Side-chain changes in an antibody Fv modelled against a DUF2141 domain-containing protein

The target was a DUF2141 domain-containing protein from Pseudomonadota.

Target sequence: MVMFKVAMGLMSAGALFASFPAFAHGQEISNDLDRCGASAKGPAVLVDVRGFAAPTGNVRVQSYPATKSAWLAKGAWLNRIDTTVRPSGGGMRFCVPVPEPGRYAIAVRHDRDGNGKTDISRDGGGFSNNPSISIFNLGKPSVQKAAVNVGPGVTRLTIKLQYM

Starting Fv, with heavy and light chains each numbered sequentially: VH: QVQLVQSGAEVKKPGASVKVSCKASGYIFTIGYINWVRQAPGQGLEWMGDIDANDGTTQYDKKFQGRVTMTRDTSISTAYMELSRLRSDDTAVYYCARELIYLMKPIGMDVWGQGTTVTVSS VL: DIQMTQSPSFLSASVGDRVTITCRASQGIDNDLAWYQQKPEKAPKRLIYAANKLQSGVPSRFSGSGSGTEFTLTISSLQPEDFATYYCQQNESDPSTFGQGTKLEIK

Co-folded model of the target and the binder:
Amino acid sequence: MVMFKVAMGLMSAGALFASFPAFAHGQEISNDLDRCGASAKGPAVLVDVRGFAAPTGNVRVQSYPATKSAWLAKGAWLNRIDTTVRPSGGGMRFCVPVPEPGRYAIAVRHDRDGNGKTDISRDGGGFSNNPSISIFNLGKPSVQKAAVNVGPGVTRLTIKLQYM
Amino acid sequence: QVQLVQSGAEVKKPGASVKVSCKASGYIFTIGYINWVRQAPGQGLEWMGDIDANDGTTQYDKKFQGRVTMTRDTSISTAYMELSRLRSDDTAVYYCARELIYLMKPIGMDVWGQGTTVTVSS
Amino acid sequence: DIQMTQSPSFLSASVGDRVTITCRASQGIDNDLAWYQQKPEKAPKRLIYAANKLQSGVPSRFSGSGSGTEFTLTISSLQPEDFATYYCQQNESDPSTFGQGTKLEIK
Repeated sequence: MVMFKVAMGLMSAGALFASFPAFAHGQEISNDLDRCGASAKGPAVLVDVRGFAAPTGNVRVQSYPATKSAWLAKGAWLNRIDTTVRPSGGGMRFCVPVPEPGRYAIAVRHDRDGNGKTDISRDGGGFSNNPSISIFNLGKPSVQKAAVNVGPGVTRLTIKLQYM
Repeated sequence: QVQLVQSGAEVKKPGASVKVSCKASGYIFTIGYINWVRQAPGQGLEWMGDIDANDGTTQYDKKFQGRVTMTRDTSISTAYMELSRLRSDDTAVYYCARELIYLMKPIGMDVWGQGTTVTVSS
Repeated sequence: DIQMTQSPSFLSASVGDRVTITCRASQGIDNDLAWYQQKPEKAPKRLIYAANKLQSGVPSRFSGSGSGTEFTLTISSLQPEDFATYYCQQNESDPSTFGQGTKLEIK
């Protein structure tokens, strides 16, 4: 969970100030599936991404705190995995650690061709809980639709890519 | 079709405040961000901050933090930028610009207002 | 903050020339870069987004390339109407930052 500093000042016994710890954000990580295996050492999301329209290009997976202010905001993502699309069995799996149990949302983008000639509107996207995307929301569903609870272990989910 | 129309030029004294409006038309106002960018005479473009038109969440450049307030009124599809404690070096053209984010990809500012000249002089 | 450095600051060229303007980011920004054209006393106009995607209605003589830290805008055959100042802009992280600009003059 990403907690931005609330400029509320001093903490003491009985104090009403809420001091939110700064969580690491903007972390580019590798896809280490062993961190979501049987001996996983903390909270993580194992994301099964399905429905790639083409076996080419790049896929990006980002985790966010499930708050309105952080959801899909520039610079508010916690962890990001970027890798080449290489589907196996119709999909790709990603292990996305989170800093602690809590509410998070996962976003996935497929940059289909990577060659720079294709209109960006042809790219695909998907979100935890698989809310619909359309040209009217430009792939920005509400955080309430995407939020998932992540416990102390590994939470599994499937994200189906959508193309407009 | 898509337009951002800004309020007119302002002349202010140092220490005053200015509030610039930016009225959107031709699209669903709440789908994007409104950015504010200024340009001093003979200078380049300077990003001041943005506001999510849907929920009003703001981000400001630290240079303006504490002096700038960005708001919006969704009922009239209008964004506002207020800059307080004006100094002579705040003399600039102030632009609003729409930014859309497509599938987590910010795509830059595709529609700009005409600009509002703010002159700060004693 | 991410600094964007354009080069050259001024460029003089003839109609028909191939022109290249570069933009360097102080840290990686993937392809989160846009290019803008600004004519005197006008608002900027977006030419390129996502480093290499051409804005609808922009002539095909304009193209963009690059990723990471180094990016280019190319005009393949300069036209008289291309006289303007050009800016790159990163939007990977806040604050969003612009390059200092490149003024292109037609001989």

Nothing was measured in the laboratory: all structures and effects on binding were computed predictions.

(1) The first candidate carried heavy Leu103→Val in CDR-H3, and predicted binding was reduced relative to the starting design, which remained the parent. Valine is shorter than leucine and branches nearer the backbone, but neither design could be placed reliably on the target, so no contact explained the loss.

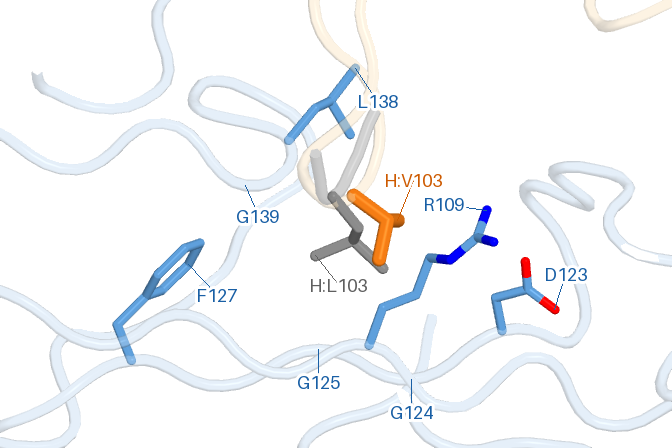
Heavy Leu103→Val near target Arg109, Asp123 and Leu138, with the old side chain gray, the new one orange and target residues blue. Dashes in these pictures mark polar contacts in a single prediction; the text follows the consensus of the predictions, so the two can differ.

(2) Heavy Tyr102→Arg, one position earlier in the loop, was expected to hurt and was set aside. It replaced an aromatic ring with a flexible, positively charged side chain. With the binding geometry still unresolved, the cause was unclear.

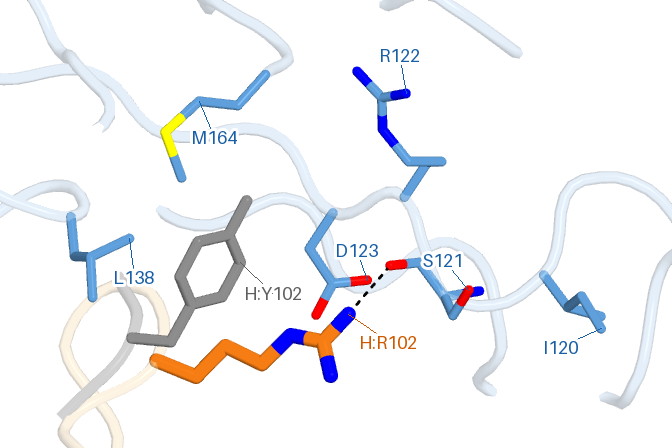
Heavy Tyr102→Arg with target Ile120, Arg122 and Leu138.

(3) For heavy Met104→Asp, also in CDR-H3, the predicted effect was negative. Exchanging a nonpolar chain for a short carboxylate may have removed useful hydrophobic surface, although no dependable model of the complex supported that reading.

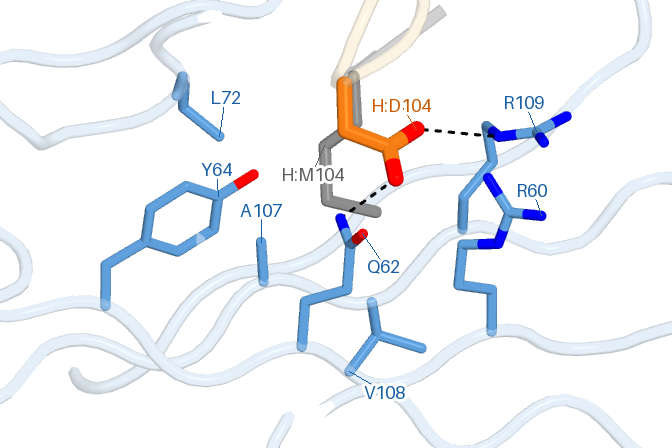
Heavy Met104→Asp with target Leu72, Ala107 and Arg109.

(4) Heavy Ile31→Val in CDR-H1, heavy Met104→Phe and Pro106→Met in CDR-H3, and light Tyr49→Phe in the framework were together predicted to be damaging. CDR-H3 gained a rigid ring and lost proline's backbone constraint, but the placement stayed uncertain and no single change could be blamed.

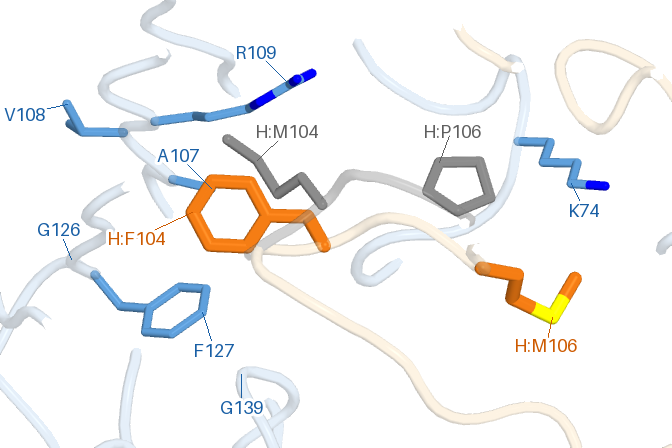
Heavy Met104→Phe and Pro106→Met with target Lys74, Arg109 and Phe127.

(5) This candidate combined heavy Asp50→Ser in CDR-H2, heavy Tyr102→Arg and Leu103→Ile in CDR-H3, and light Asn91→Asp in CDR-L3; predicted binding was reduced. The arginine had been unfavorable alone and may have contributed, though there were no trustworthy contacts to examine.

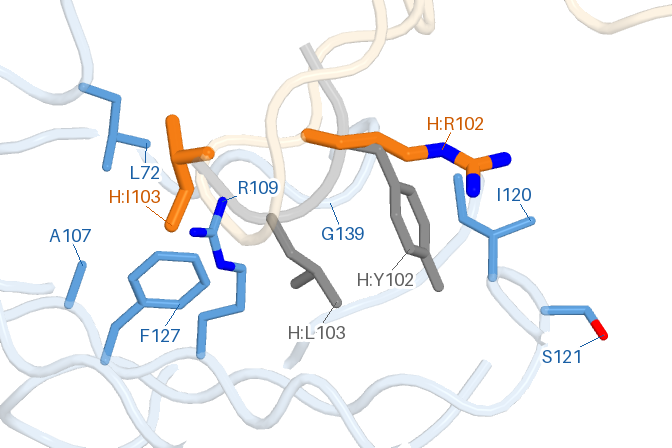
Heavy Leu103→Ile and Tyr102→Arg with target Arg109, Ile120 and Phe127.

(6) Heavy Asp55→Thr in CDR-H2, with heavy Glu99→Tyr, Leu100→Glu and Leu103→Thr in CDR-H3, was expected to hurt. The set removed two leucines and rearranged the acidic groups, effects that could not be separated or tied to a defined interface. The starting design remained the parent.

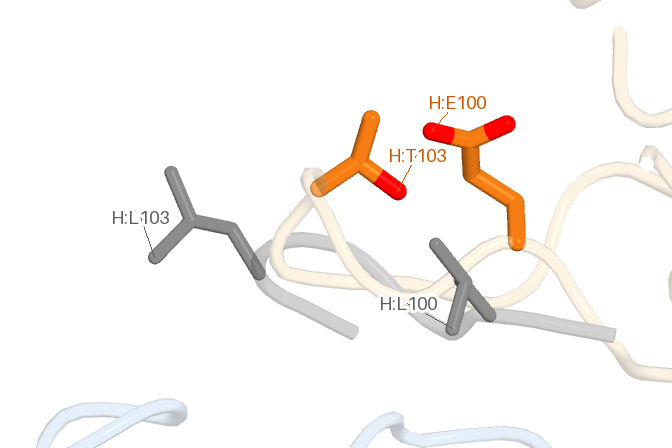
Heavy Leu103→Thr and Leu100→Glu, with the parent superimposed on the candidate's pose and no target residue near enough to draw.

(7) Heavy Tyr102→Ile in CDR-H3 was predicted to be advantageous, and the candidate became the parent. Whereas the tyrosine design had no reliable placement, the isoleucine lay in light contact with target Ile120, Ser121, Leu138 and Met164. A compact aliphatic group plausibly suited this mostly nonpolar patch better than either a bulky phenol or a charged arginine.

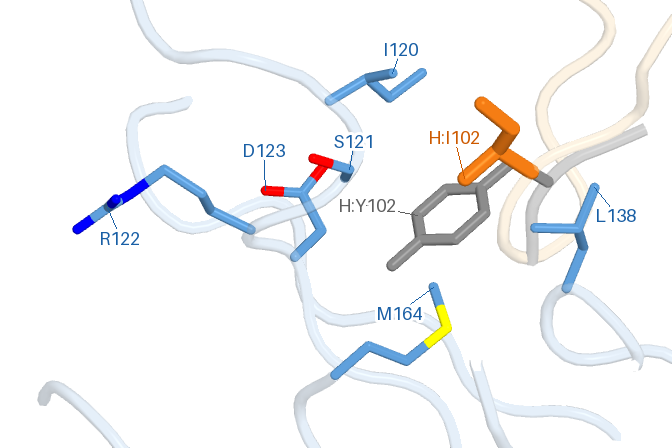
Heavy Tyr102→Ile with target Ile120, Ser121, Leu138 and Met164.

(8) With light Asp94→Asn in CDR-L3, predicted binding was improved, and the change was kept. Both residues rested against target Lys74, and the aspartate had formed no salt bridge there to lose. Elsewhere, heavy Met104 gained contact with target Phe127, and a close approach of like charges between heavy Lys105 and target Arg109 disappeared. The benefit may therefore have been indirect, through better seating of CDR-H3.

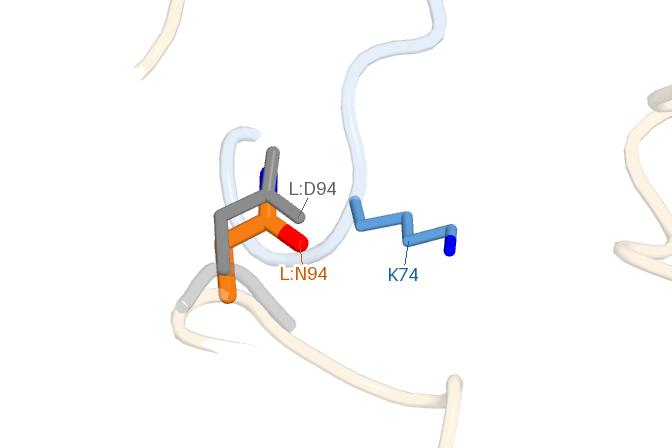
Light Asp94→Asn with target Lys74.

(9) Heavy Met104→Tyr in CDR-H3, light Lys53→Trp in CDR-L2, and light Glu92→Gln and Asn94→Asp in CDR-L3 had a strongly negative predicted effect and were discarded. The Fv could no longer be positioned with confidence. In the parent, heavy Met104 nestled among target Leu72, Ala107, Arg109 and Phe127, while light Glu92 formed a salt bridge with target Arg80. Crowding that pocket and neutralizing the glutamate were both plausible causes. The set also replaced a lysine that contacted target Lys117 and Thr118, and it undid the previous change.

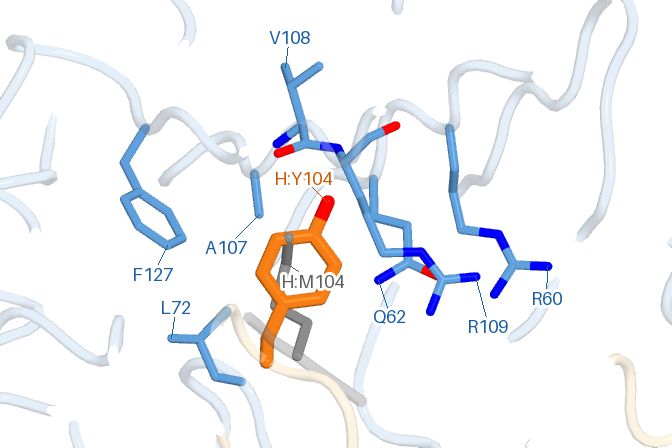
Heavy Met104→Tyr with target Leu72, Ala107, Arg109 and Phe127.

(10) Light Lys53→Asn in CDR-L2 was expected to help and was carried forward. The lysine had lain against target Lys117 and hydrogen-bonded to the backbone of target Thr118, a residue the asparagine only grazed. In exchange, light Asn31 gained a hydrogen bond to target Thr118, light Asn52 gained one to the backbone of target Gly116, and heavy Lys105 settled against target Thr118. Removing a long, positive side chain from beside a target lysine may have let these groups approach.

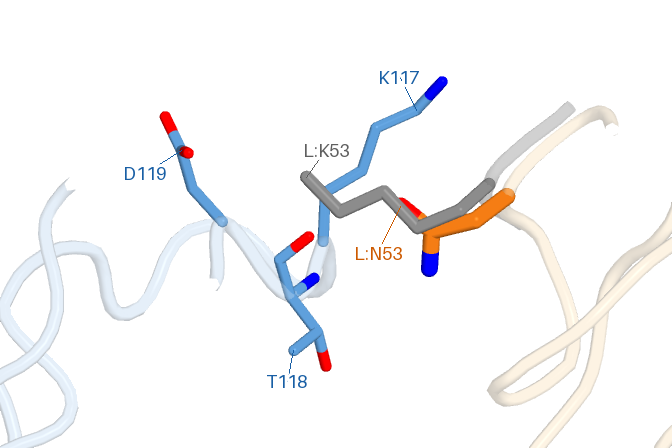
Light Lys53→Asn with target Lys117, Thr118 and Asp119.

(11) Light Ser96→Tyr in CDR-L3 was predicted to be severely damaging, so the parent was retained. The serine had made no consistent contact, whereas the tyrosine packed against target Lys74 and hydrogen-bonded to it. Heavy Tyr33, Asn35 and Asp50 also engaged that lysine, while heavy Lys105 lost its contact with target Thr118. These contacts did not explain so large a penalty; accommodating the ring may have cost more than the new interactions returned.

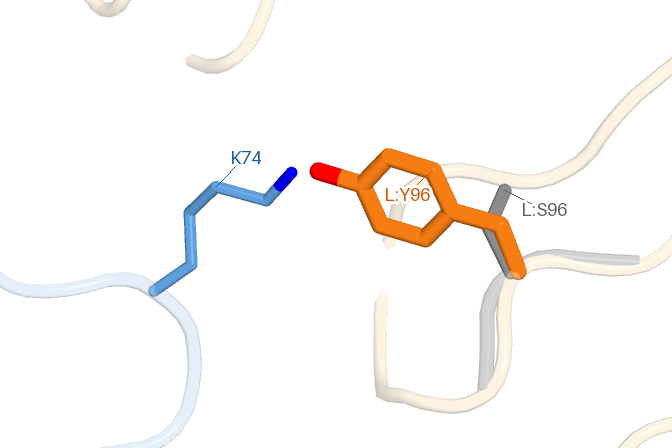
Light Ser96→Tyr with target Lys74, the parent superimposed on the candidate's pose.

(12) Heavy Ile28→Thr and Ile31→Thr in CDR-H1, Thr57→Val in CDR-H2 and Ile107→Leu in CDR-H3 together improved predicted binding, giving a new parent. Heavy Thr28 gave up the isoleucine's contact with target Phe136, while heavy Thr31 stayed against target Leu138. Heavy Val57 packed against target Lys68, which the threonine had only brushed, and heavy position 107 remained marginal to target Ile120. Heavy Ile102 also sat more firmly against target Leu138. Closer nonpolar packing may have outweighed the lost contact, but no one change could be credited.

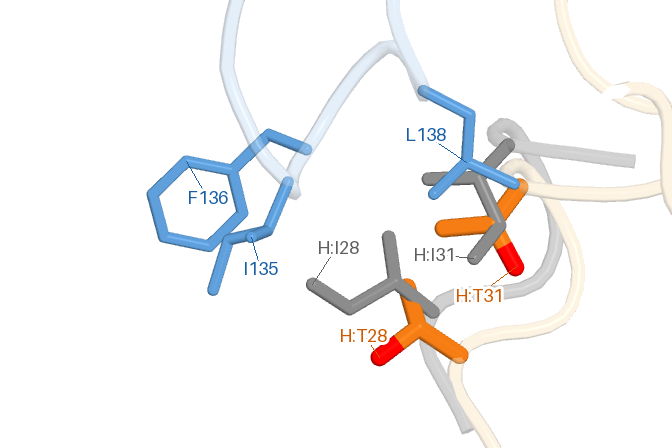
Heavy Ile31→Thr and Ile28→Thr with target Ile135, Phe136 and Leu138.

(13) The predicted effect of heavy Lys105→Ala in CDR-H3 was negative, and the lysine was kept. It had packed against target Arg109 and Thr118, which alanine scarcely reached. Hydrogen bonds were also lost between the heavy Leu103 backbone and target Arg109, and between heavy Gln59 and the target Ser69 backbone. Lysine's long hydrocarbon stem probably supported the loop despite the positive charge nearby.

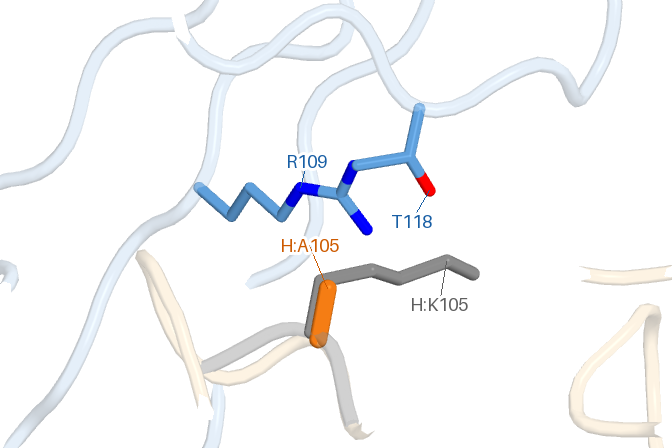
Heavy Lys105→Ala with target Arg109 and Thr118.

(14) Light Asn91→Asp in CDR-L3 left predicted binding essentially unchanged and was not adopted. A glancing contact with target Lys74 became a salt bridge. That lysine was already paired with heavy Glu99 in the parent, so another carboxylate may have repaid little more than the cost of shedding its water.

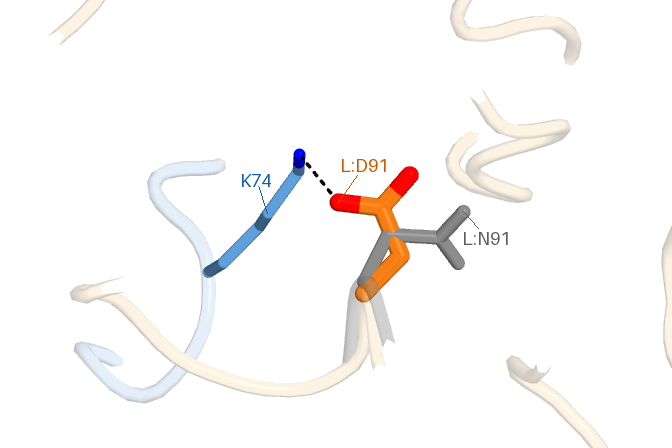
Light Asn91→Asp with target Lys74.

(15) Heavy Thr31→Ile in CDR-H1, light Asn52→Ser in CDR-L2, and light Glu92→Arg and Asn94→Phe in CDR-L3 were expected to hurt greatly, and none was kept. Heavy Ile31 still met target Leu138, and light Ser52 preserved the hydrogen bond to target Gly116 but not the packing against Lys117. Light Arg92 formed salt bridges with target Glu28 and Asp82, yet lay close to the like charges of target Arg60 and Arg80. Light Phe94 made no lasting contact. The Fv shifted, and the heavy chain gained polar contacts with target Lys74 while losing contacts with Lys68, Ser69 and Lys140. The charge reversal was a plausible cause, though it was not tested alone.

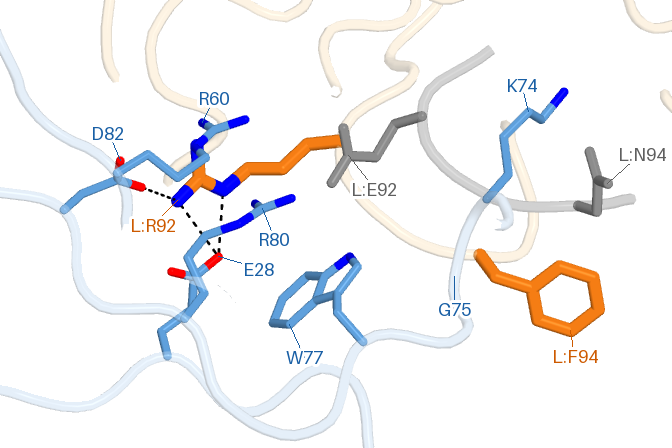
Light Glu92→Arg and Asn94→Phe with target Glu28, Arg60, Lys74, Arg80 and Asp82.

(16) Heavy Pro106→Gln in CDR-H3 reduced predicted binding and was set aside. Both residues lay against target Lys74. Heavy Ile101, Met104 and Leu107 gained packing with target Lys140, Val108 and Ile120, respectively, but heavy Ile102 lost its packing with target Leu138. Proline's ring may have held the loop in a favorable shape that the extra contacts could not replace.

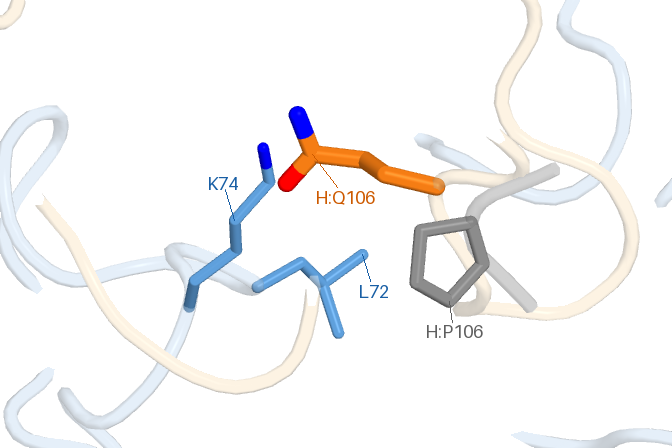
Heavy Pro106→Gln with target Leu72 and Lys74.

Candidate 12 was the best design overall, with predicted binding greatly improved over the start and a confidently modelled interface. It carried heavy Ile28→Thr, Ile31→Thr, Thr57→Val, Tyr102→Ile and Ile107→Leu, with light Lys53→Asn and Asp94→Asn.

Final sequence: VH: QVQLVQSGAEVKKPGASVKVSCKASGYTFTTGYINWVRQAPGQGLEWMGDIDANDGVTQYDKKFQGRVTMTRDTSISTAYMELSRLRSDDTAVYYCARELIILMKPLGMDVWGQGTTVTVSS VL: DIQMTQSPSFLSASVGDRVTITCRASQGIDNDLAWYQQKPEKAPKRLIYAANNLQSGVPSRFSGSGSGTEFTLTISSLQPEDFATYYCQQNESNPSTFGQGTKLEIK

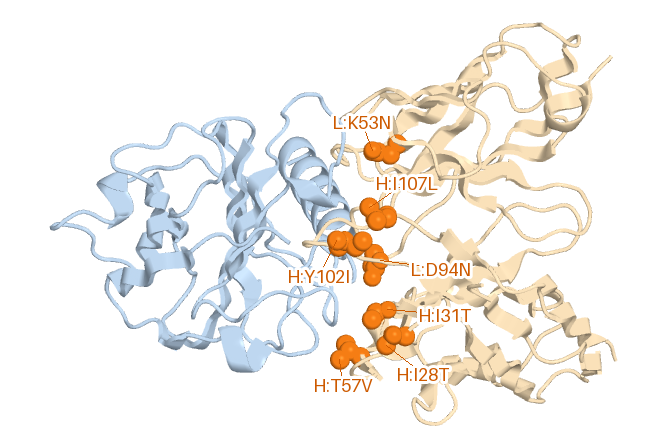
The final complex, with the target pale blue, the Fv pale orange and side chains differing from the start as orange spheres.

The predictions favored a largely aliphatic CDR-H3 at the core of the interface: heavy Ile102 against target Ile120 and Leu138, heavy Leu103 against target Asp123, Gly124 and Met164, and flexible heavy Met104 among target Leu72, Ala107, Arg109 and Phe127. Backbone hydrogen bonds from heavy Leu103 to target Arg109 and Leu138 accompanied this packing, as did a long side chain at heavy 105 and proline at heavy 106. Around the core, acidic groups met the target's basic residues: heavy Asp52 paired with Lys140, heavy Glu99 with Lys74, light Asp30 with Arg60 and Arg80, and light Glu92 with Arg80. Neutral asparagine was preferred at light 53 and 94. The predictions argued against arginine at heavy 102, aspartate at heavy 104, shortening heavy 103 or 105, glutamine at heavy 106, tyrosine at light 96 and, less certainly, losing the acid at light 92. Additional polar contacts to target Lys74 brought no predicted advantage.